User: The target is a YopX family protein from Paenibacillus.

Target sequence: MNIKAPRAWYKPLGVMIQPESVESINFETKVIGVYMVIDGRGFHRLRLSDFELMWPVGISDMNGKAMYQKDIMKVPDLYETPENTQMTYHNAIIDFSSYTFWLGNDPLYEDADYISAECEIIGNVYENPELAPKEGADKHEPV

Starting antibody Fv: VH: QVQLQQSGTELKKPGASVKISCKATGYSITSSDTEWIKQRPGHGLEWIGEIFPALDDPNYNENFKGKATFTANTSSNTVYMQLSSLTSEDSAVYYCARYSSSQYDYYWGQGTLVTVSA VL: DIVMTQSQKFMSTSVGDRVSVTCKASQNIFIFLAWYQEKPGQSPKTLIYSTNKLSSGVPDRFTGSASGTDFTLTITNVQSEDLAEYFCQQRFTEPLTFGGGTKLEIK

A model of the two together, with the target as the first chain:
């Protein structure tokens, strides 16, 4: 089993590091090696604490794009009435808590096939905070 | 203003070790990388590695693992490189250099000549 | 390791001339190329970083350019104080390797 690299948000500069540019993470020394454009150098060894790591979910959205923690998903509403023939949507955040992934308030893997078929990544909380759902919409409920 | 002052010329016998100092003024060594470079006539310049004291994780070129050891003393604002088990191939000028990842600022020390001869 | 090749070990020129020092990388290093000047009896000095960005205090008669993995330091209106050895270095990935150097003589 291959452990895939996380996506990483570098807080001091507000830069998203794609998984393919995360070369190494050492959790004992707390050093992360990344390729990043900073003046004059391509490879950087930096403090892990300066990053927010976003782990892959292991499934793709409806467009085949790999889903990561803190992605913002466009999700079809499930409560259409017979009188309304237009699909409506809401935004939900992919989160990790209680040792599993959540899409909003729902455990993600319970509906993985549906999510992969019908939901679209539209951004993430660090690059697109304006797309995040209103406070309270993503509160997790323990099972 | 930024300055790097290195320790003076060293004459050593084979098998000895040497410790070169690199004292920084005008900045804190905890906020910058200190890189080390070897210069031999006819062999050009070789990157030995670097230390960023805030990480406490010195980084070495594979060719210098076991040869070079980096340490830092933050109270004296000084970085050190120790070379062990000296041979004639270690005879060179050694430079320290400052690199700052937040703004490009790459300054070289004046160099330290190490001569290894019987 | 990325090999940096400066095929011209020695070059001779005259005051007022235009000269180009070349450096080839063995693989893609993107923009992460620096140029250094080492005058006789002095430590190296950074001239150019990120391929074409001038370091502070460096005259604008020094310019840097690239085509793929071929990098060029160009000196226009060469001055007698430009007598030096010129080195390239890739700063893309570790180890941060140097070119072999080009000694520029001024007549």
């Amino acid at each position: 089993m291959n452990i895939k690299a996380p996506r990483a948000w570098y807080k001091p500069l507000g830069v998203m590091i794609q998984p393919e540019s995360v070369e190494s993470i050492n959790f004992e020394t707390k050093v992360i090696g990344v390729y990043m454009v900073i003046d004059g150098r391509g490879f950087h060894r930096l403090r892990l604490s300066d990053f927010e790591l976003m782990w892959p979910v292991g499934i793709s959205d409806m467009n085949g794009k790999a889903m990561y923690q803190k992605d913002i998903m466009k999700v079809p509403d499930l409560y259409e009435t017979p009188e309304n023939t237009q699909m409506t949507y809401h935004n939900a955040i992919i989160d990790f808590s209680s040792y599993t992934f959540w899409l909003g308030n729902d455990p993600l893997y319970e509906d993985a096939d549906y999510i992969s078929a019908e939901c679209e990544i539209i951004g993430n909380v660090y690059e697109n905070p304006e797309l995040a759902p209103k406070e309270g919409a993503d509160k997790h409920e323990p099972v | 203003q930024v300055q790097l002052q290195q320790s003076g010329t060293e004459l050593k016998k084979p098998g000895a070790s040497v410790k070169i100092s690199c004292k920084a003024t005008g900045y804190s060594i905890t906020s910058s990388d200190t890189e080390w470079i070897k210069q031999r006539p006819g062999h050009g310049l070789e990157w030995i590695g670097e230390i960023f004291p805030a990480l406490d994780d010195p980084n070495y070129n594979e060719n210098f693992k076991g040869k070079a050891t980096f340490t830092a003393n933050t109270s004296s604002n000084t970085v050190y490189m120790q070379l062990s088990s000296l041979t004639s191939e270690d005879s060179a000028v050694y430079y320290c250099a400052r690199y700052s990842s937040s703004q490009y600022d790459y300054y070289w020390g004046q160099g330290t000549l190490v001569t290894v001869s019987a | 390791d990325i090999v940096m090749t400066q095929s011209q070990k020695f070059m001779s020129t005259s005051v007022g001339d235009r000269v180009s020092v070349t450096c080839k990388a063995s693989q893609n290093i993107f923009i992460f190329l620096a140029w250094y000047q080492e005058k006789p009896g002095q430590s190296p000095k950074t001239l150019i970083y990120s391929t074409n960005k001038l370091s502070s205090g460096v005259p604008d008669r020094f310019t840097g350019s690239a085509s793929g993995t071929d990098f060029t330091l160009t000196i226009t209106n060469v001055q007698s104080e430009d007598l030096a050895e010129y080195f390239c270095q890739q700063r893309f990935t570790e180890p941060l390797t140097f070119g072999g150097g080009t000694k520029l003589e001024i007549k």

Reply: All structures and binding effects here are computed estimates, which only experiments could confirm.

User: Number each chain sequentially, with H: and L: for the antibody's heavy and light chains and no prefix for the target. What comes of glycine in place of H:Tyr99, threonine in place of L:Ser50, proline in place of L:Arg91 and glutamine in place of L:Glu94?

Reply: Predicted binding is greatly reduced, and no reliable pose emerges. H:Tyr99 and L:Arg91 originally hydrogen-bond to the target backbone at Asp39 and Gly40, respectively, while L:Glu94 pairs with Arg41. Losing these polar links together may explain the drop.

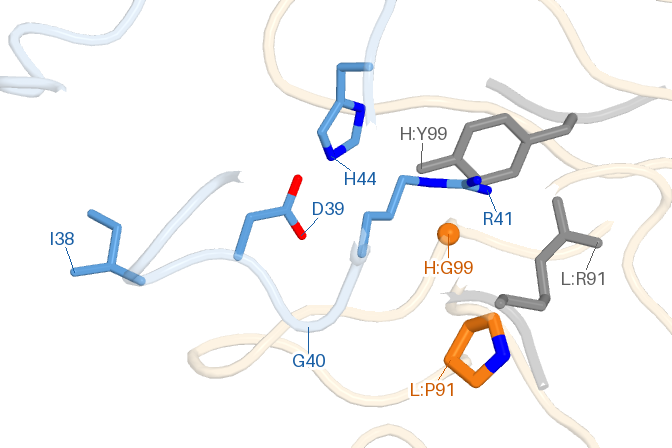
Proline in place of L:Arg91 and glycine in place of H:Tyr99 near Asp39, Gly40 and Arg41, with old side chains gray, new ones orange and target residues blue. These views use one predicted model apiece and draw its polar contacts as dashes; the text follows the consensus of the predictions, so the two can differ.

User: What about isoleucine in place of H:Leu55 and leucine in place of L:Arg91?

Reply: This scores below the incumbent, still the starting design. Isoleucine keeps Val31 and Arg47 but loses Leu46. Leucine packs against Arg41 and removes a nearby like charge, yet gives up the Gly40 hydrogen bond. The lost contacts seem to outweigh that relief.

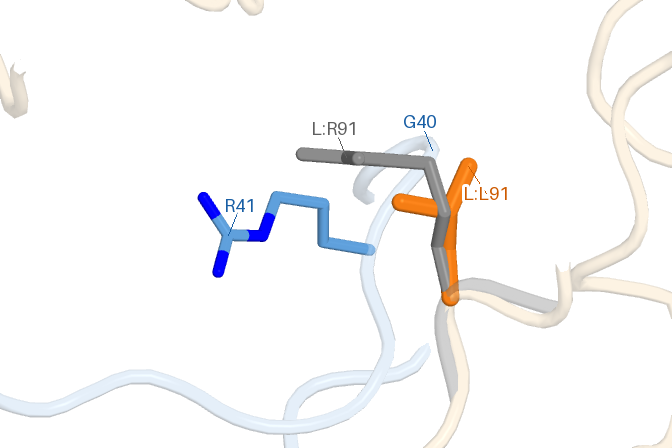
Leucine in place of L:Arg91, beside Gly40 and Arg41.

User: And leucine in place of both H:Asp57 and L:Phe32?

Reply: The pair is predicted to be very damaging, leaving the complex uncertain. Leucine cannot reproduce the aspartate's salt bridge to Arg45, and probably covers Val37 and Gly40 through Gly42 differently from the flat phenylalanine ring.

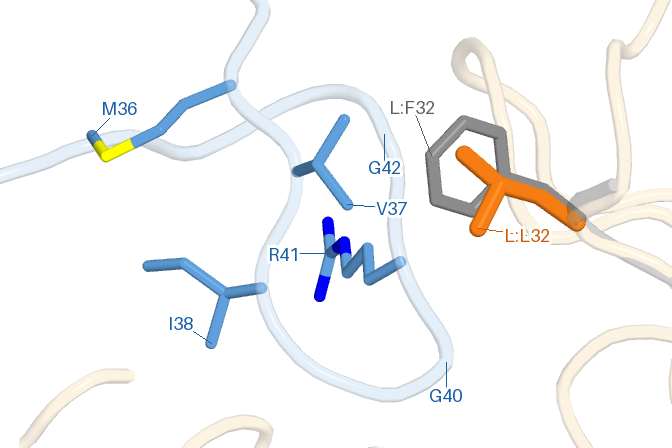
Leucine in place of L:Phe32, overlaid on the earlier pose near Val37 and Gly40 through Gly42.

User: Suppose we have serine in place of H:Asp57, leucine in place of H:Pro58, histidine in place of L:Tyr49 and tryptophan in place of L:Ser50?

Reply: That is expected to reduce affinity sharply. Without a dependable pose, causes are tentative: serine forfeits the Arg45 salt bridge, and tryptophan may crowd Gly40, whose backbone bonds to L:Ser50. The original proline and framework tyrosine make little target contact.

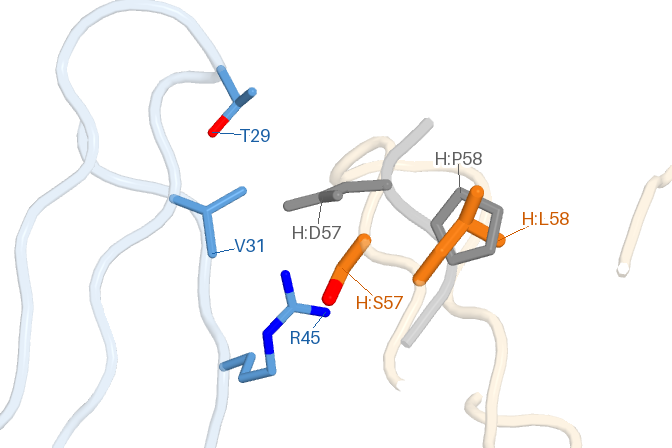
Serine in place of H:Asp57 and leucine in place of H:Pro58, overlaid on the earlier pose near Val31 and Arg45.

User: How about phenylalanine in place of both H:Tyr99 and H:Tyr104, asparagine in place of L:Phe32 and leucine in place of L:Arg91?

Reply: It scores far below the incumbent and cannot be placed confidently. All four original residues touch the target's Asp39 to Gly42 loop. Removing hydrogen bonds to Asp39 and Gly40 while altering the surrounding packing may loosen that hold.

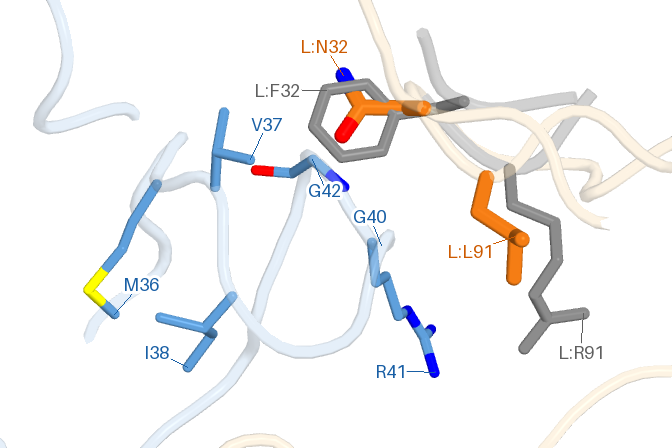
Asparagine in place of L:Phe32 and leucine in place of L:Arg91, near Gly40 through Gly42.

User: What follows from asparagine in place of H:Leu55 and methionine in place of L:Phe92?

Reply: These are predicted to be very harmful, with no trustworthy pose. Polar asparagine probably suits the leucine's patch on Val31, Leu46 and Arg47 poorly, and methionine lacks the ring that rests against Tyr35.

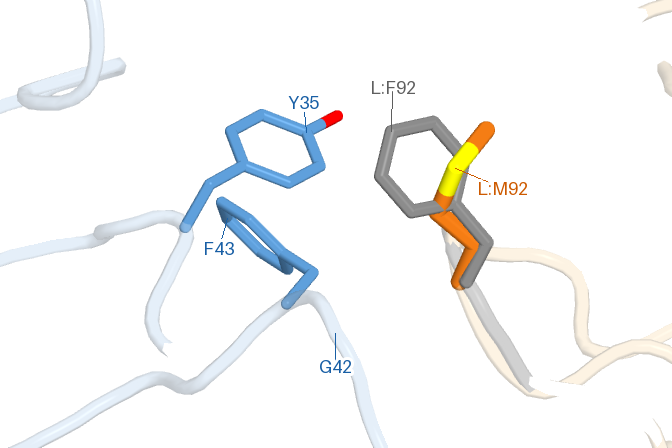
Methionine in place of L:Phe92, overlaid on the earlier pose near Tyr35 and Phe43.

User: And valine in place of H:Leu55 with threonine in place of L:Phe92?

Reply: Predicted binding is again greatly reduced, and the geometry is unresolved. Both side chains are shorter and branch close to the backbone, so they may fall short of the Val31 patch and Tyr35.

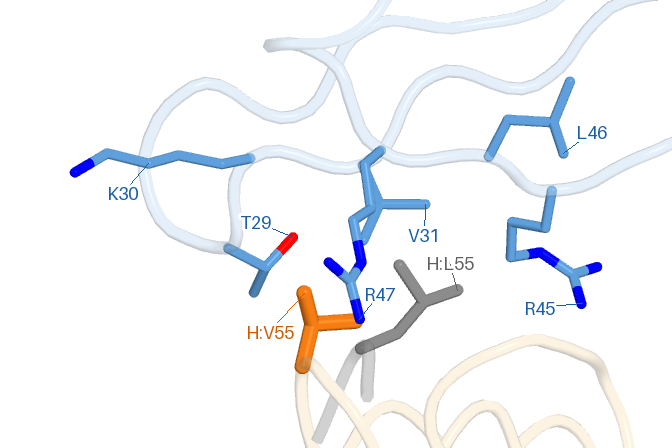
Valine in place of H:Leu55, near Val31, Leu46 and Arg47.

User: What about leucine in place of H:Tyr104 and tyrosine in place of L:Arg91?

Reply: This scores far below the incumbent, with no convincing arrangement of the complex. Leucine removes a ring lying against Asp39 and Gly40, and the rigid tyrosine may be unable to copy arginine's hydrogen bond to Gly40.

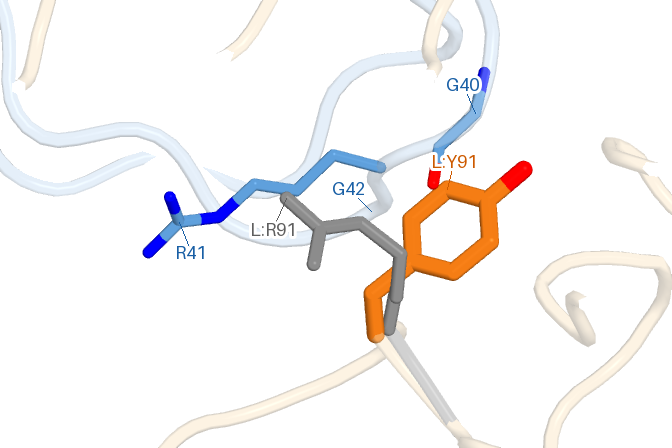
Tyrosine in place of L:Arg91, overlaid on the earlier pose near Gly40, Arg41 and Gly42.

User: What of tyrosine in place of H:Leu55, lysine in place of H:Tyr104, serine in place of L:Phe32 and alanine in place of L:Ser50?

Reply: This round is expected to reduce affinity. Tyrosine misses Leu46, lysine loses the packing on Asp39 and Gly40, and alanine drops a Gly40 hydrogen bond. Serine supplies one but sacrifices the phenylalanine's broad coverage. Gains elsewhere, including a salt bridge from H:Asp33 to Arg41, apparently cannot compensate.

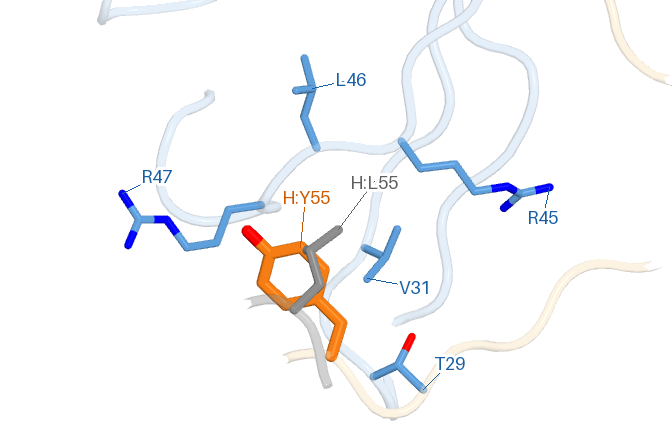
Tyrosine in place of H:Leu55, near Val31, Leu46 and Arg47.

User: And leucine in place of H:Ser101 with tryptophan in place of L:Phe92?

Reply: The pair is predicted to be advantageous and forms the new incumbent. Where serine only grazes Ile38, leucine nestles among Tyr10, Leu13, Ile38 and His44. Tryptophan keeps the Tyr35 contact and the backbone hydrogen bond with Phe43, and also reaches Gly42. Burying more nonpolar surface probably helps, though neither replacement is tested alone.

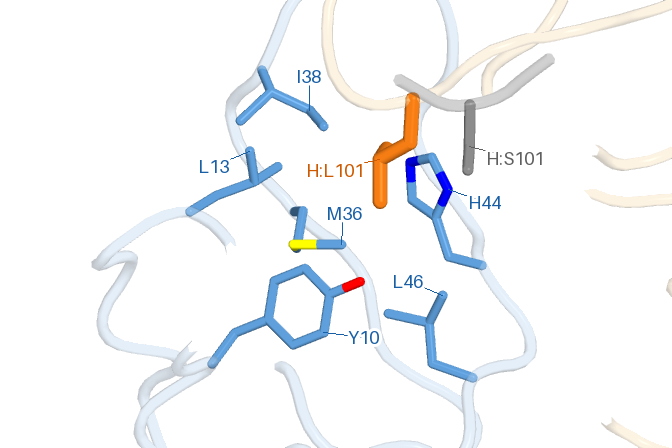
Leucine in place of H:Ser101, among Tyr10, Leu13, Ile38 and His44.

User: How about alanine in place of H:Tyr99 and isoleucine in place of L:Arg91?

Reply: Predicted binding is greatly reduced. Alanine loses the tyrosine's hydrogen bond to Asp39 and its packing against Arg41 and His44. Isoleucine retains only the backbone bond with Gly42. H:Leu101 also loses Tyr10 and Ile38, suggesting the disturbance spreads along the heavy-chain loop.

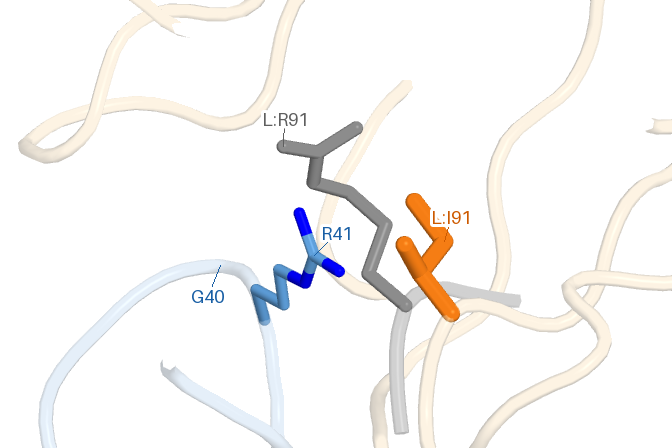
Isoleucine in place of L:Arg91, beside Gly40 and Arg41.

User: What comes of aspartate in place of H:Glu50, methionine in place of H:Leu55, and phenylalanine in place of both L:Trp92 and L:Glu94?

Reply: This round scores below the incumbent. Aspartate preserves the Arg41 salt bridge, and methionine keeps the leucine's partners. The cost may lie in the light chain: L:Phe92 no longer reaches Gly42, and L:Phe94 exchanges salt bridges to Arg41 and Arg45 for packing.

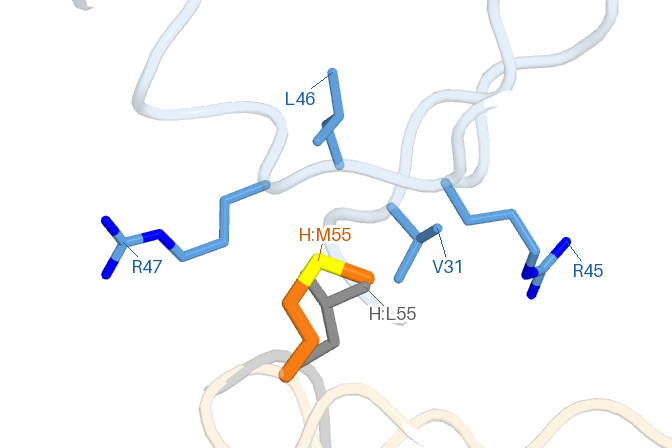
Methionine in place of H:Leu55, near Val31 and Arg45 through Arg47.

User: And threonine in place of H:Asp57 with asparagine in place of L:Arg91?

Reply: These are predicted to be harmful. Threonine loses Val31 and only brushes Thr29. Asparagine keeps the hydrogen bonds to Gly40 and Gly42, but H:Tyr99 loses its bond to Asp39 and H:Asp33 its salt bridge to Arg41, which may contribute.

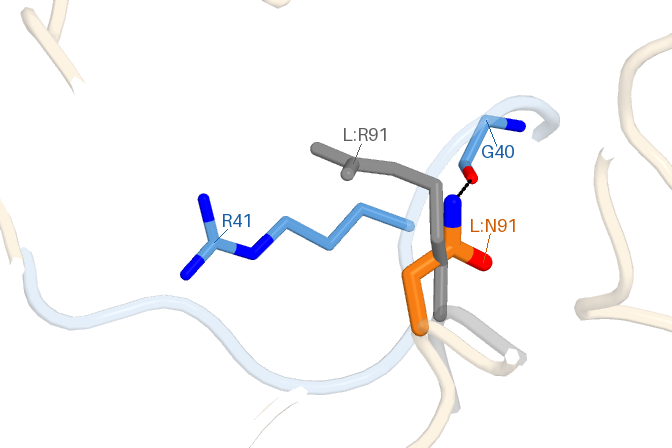
Asparagine in place of L:Arg91, beside Gly40 and Arg41.

User: What about glycine in place of H:Ser102, asparagine in place of L:Phe32, leucine in place of L:Arg91 and glutamine in place of L:Glu94?

Reply: Together they are expected to enhance affinity, and all four join the incumbent. Asparagine adds a hydrogen bond to the Arg41 backbone, while leucine trades the Gly40 bond for packing against Arg41 without charge repulsion. Glutamine keeps Phe43 but surrenders two salt bridges; glycine, like serine, hardly meets the target. Removing the positive and negative charges together may help. All three light-chain replacements also appear in losing rounds, so context seems to matter.

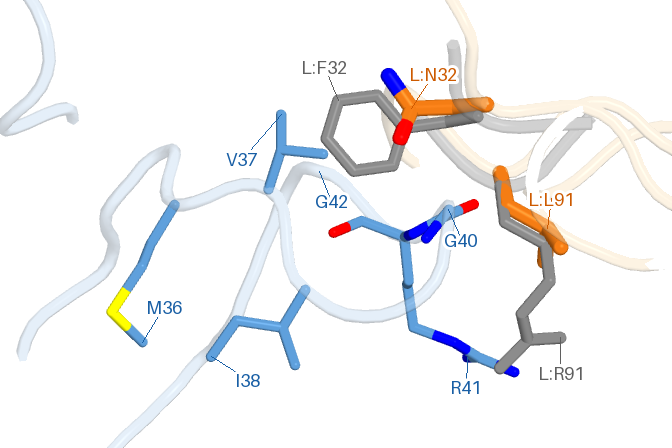
Asparagine in place of L:Phe32 and leucine in place of L:Arg91, near Gly40, Arg41 and Gly42.

User: How about proline in place of H:Tyr104, aspartate in place of H:Tyr106, serine in place of L:Thr93 and arginine in place of L:Gln94?

Reply: Predicted binding is reduced. Proline still touches Asp39, serine preserves the Tyr35 contacts, and aspartate loses only a glancing contact with Arg41. Arginine gains a salt bridge to Glu23 but approaches the like-charged Arg45, whose backbone hydrogen bond with H:Asp57 disappears. That repulsion may outweigh the gain.

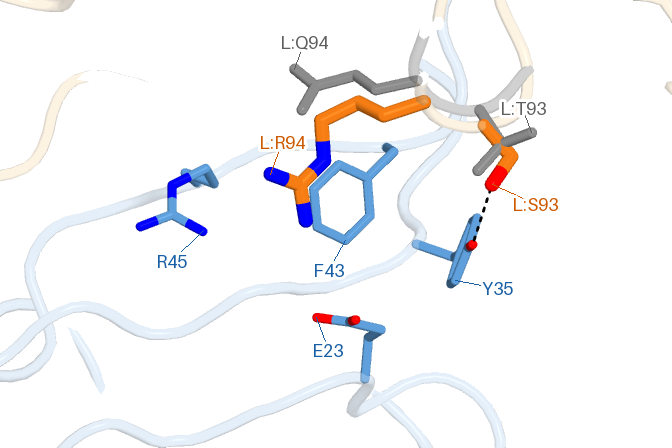
Arginine in place of L:Gln94 and serine in place of L:Thr93, near Glu23, Tyr35, Phe43 and Arg45.

User: And tryptophan in place of H:Asp57, isoleucine in place of H:Gly102, arginine in place of L:Leu91 and phenylalanine in place of L:Thr93?

Reply: This is predicted to be very damaging, and the pose becomes unreliable. Tryptophan cannot form the Arg45 salt bridge, phenylalanine lacks a hydroxyl for Tyr35, and arginine probably restores repulsion with Arg41. All four add bulk, so crowding is also plausible.

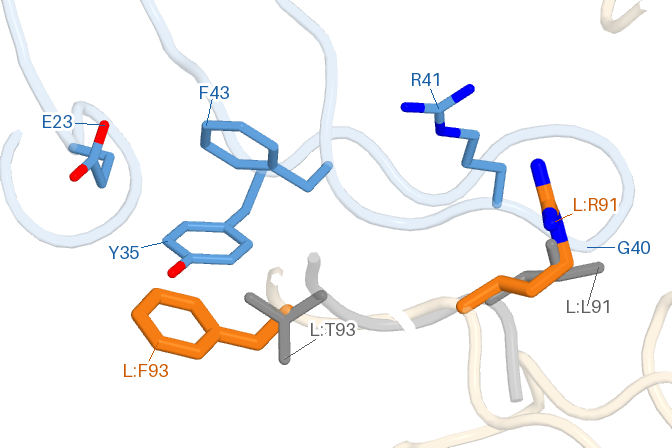
Arginine in place of L:Leu91 and phenylalanine in place of L:Thr93, near Tyr35, Arg41 and Phe43.

User: Which design comes out best, and what does this target want?

Reply: The incumbent carrying H:Leu101, H:Gly102, L:Asn32, L:Leu91, L:Trp92 and L:Gln94 scores far above the start, with a confidently predicted interface.

Final antibody Fv: VH: QVQLQQSGTELKKPGASVKISCKATGYSITSSDTEWIKQRPGHGLEWIGEIFPALDDPNYNENFKGKATFTANTSSNTVYMQLSSLTSEDSAVYYCARYSLGQYDYYWGQGTLVTVSA VL: DIVMTQSQKFMSTSVGDRVSVTCKASQNIFINLAWYQEKPGQSPKTLIYSTNKLSSGVPDRFTGSASGTDFTLTITNVQSEDLAEYFCQQLWTQPLTFGGGTKLEIK

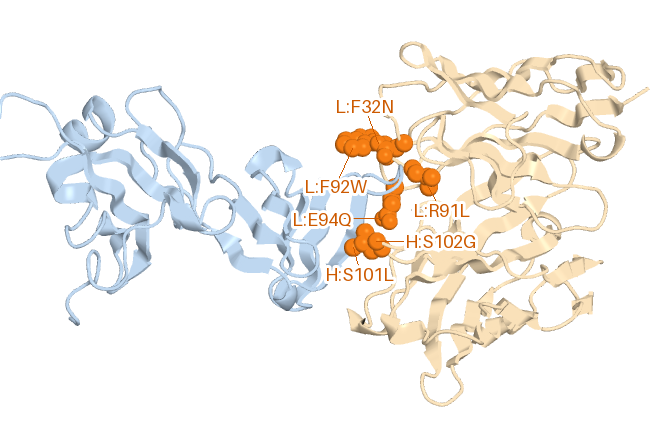
The whole final complex, with the target pale blue, the antibody pale orange and side chains that differ from the start as orange spheres.

The predictions favor enclosing Arg41 and its loop with an acid at H:Glu35, aromatic rings at H:Tyr99 and H:Tyr104, and, in this combination, polar L:Asn32 and nonpolar L:Leu91. Around that center they favor hydrophobic packing: H:Leu101 against Tyr10, Leu13, Met36, Ile38 and His44, and H:Leu55 against Val31, Leu46 and Arg47. Tyr35 suits the large ring of L:Trp92 and the small hydroxyl side chain of L:Thr93, while Arg45 suits acidic H:Asp57. Backbone hydrogen bonds from L:Leu91 and L:Trp92 hold Gly42 and Phe43.

The predictions disfavor combinations that shrink H:Tyr99, remove the acid at H:Asp57 or the aromatic ring facing Tyr35, or put positive charge beside Arg45. Since every round changes several residues, each of these preferences remains an inference.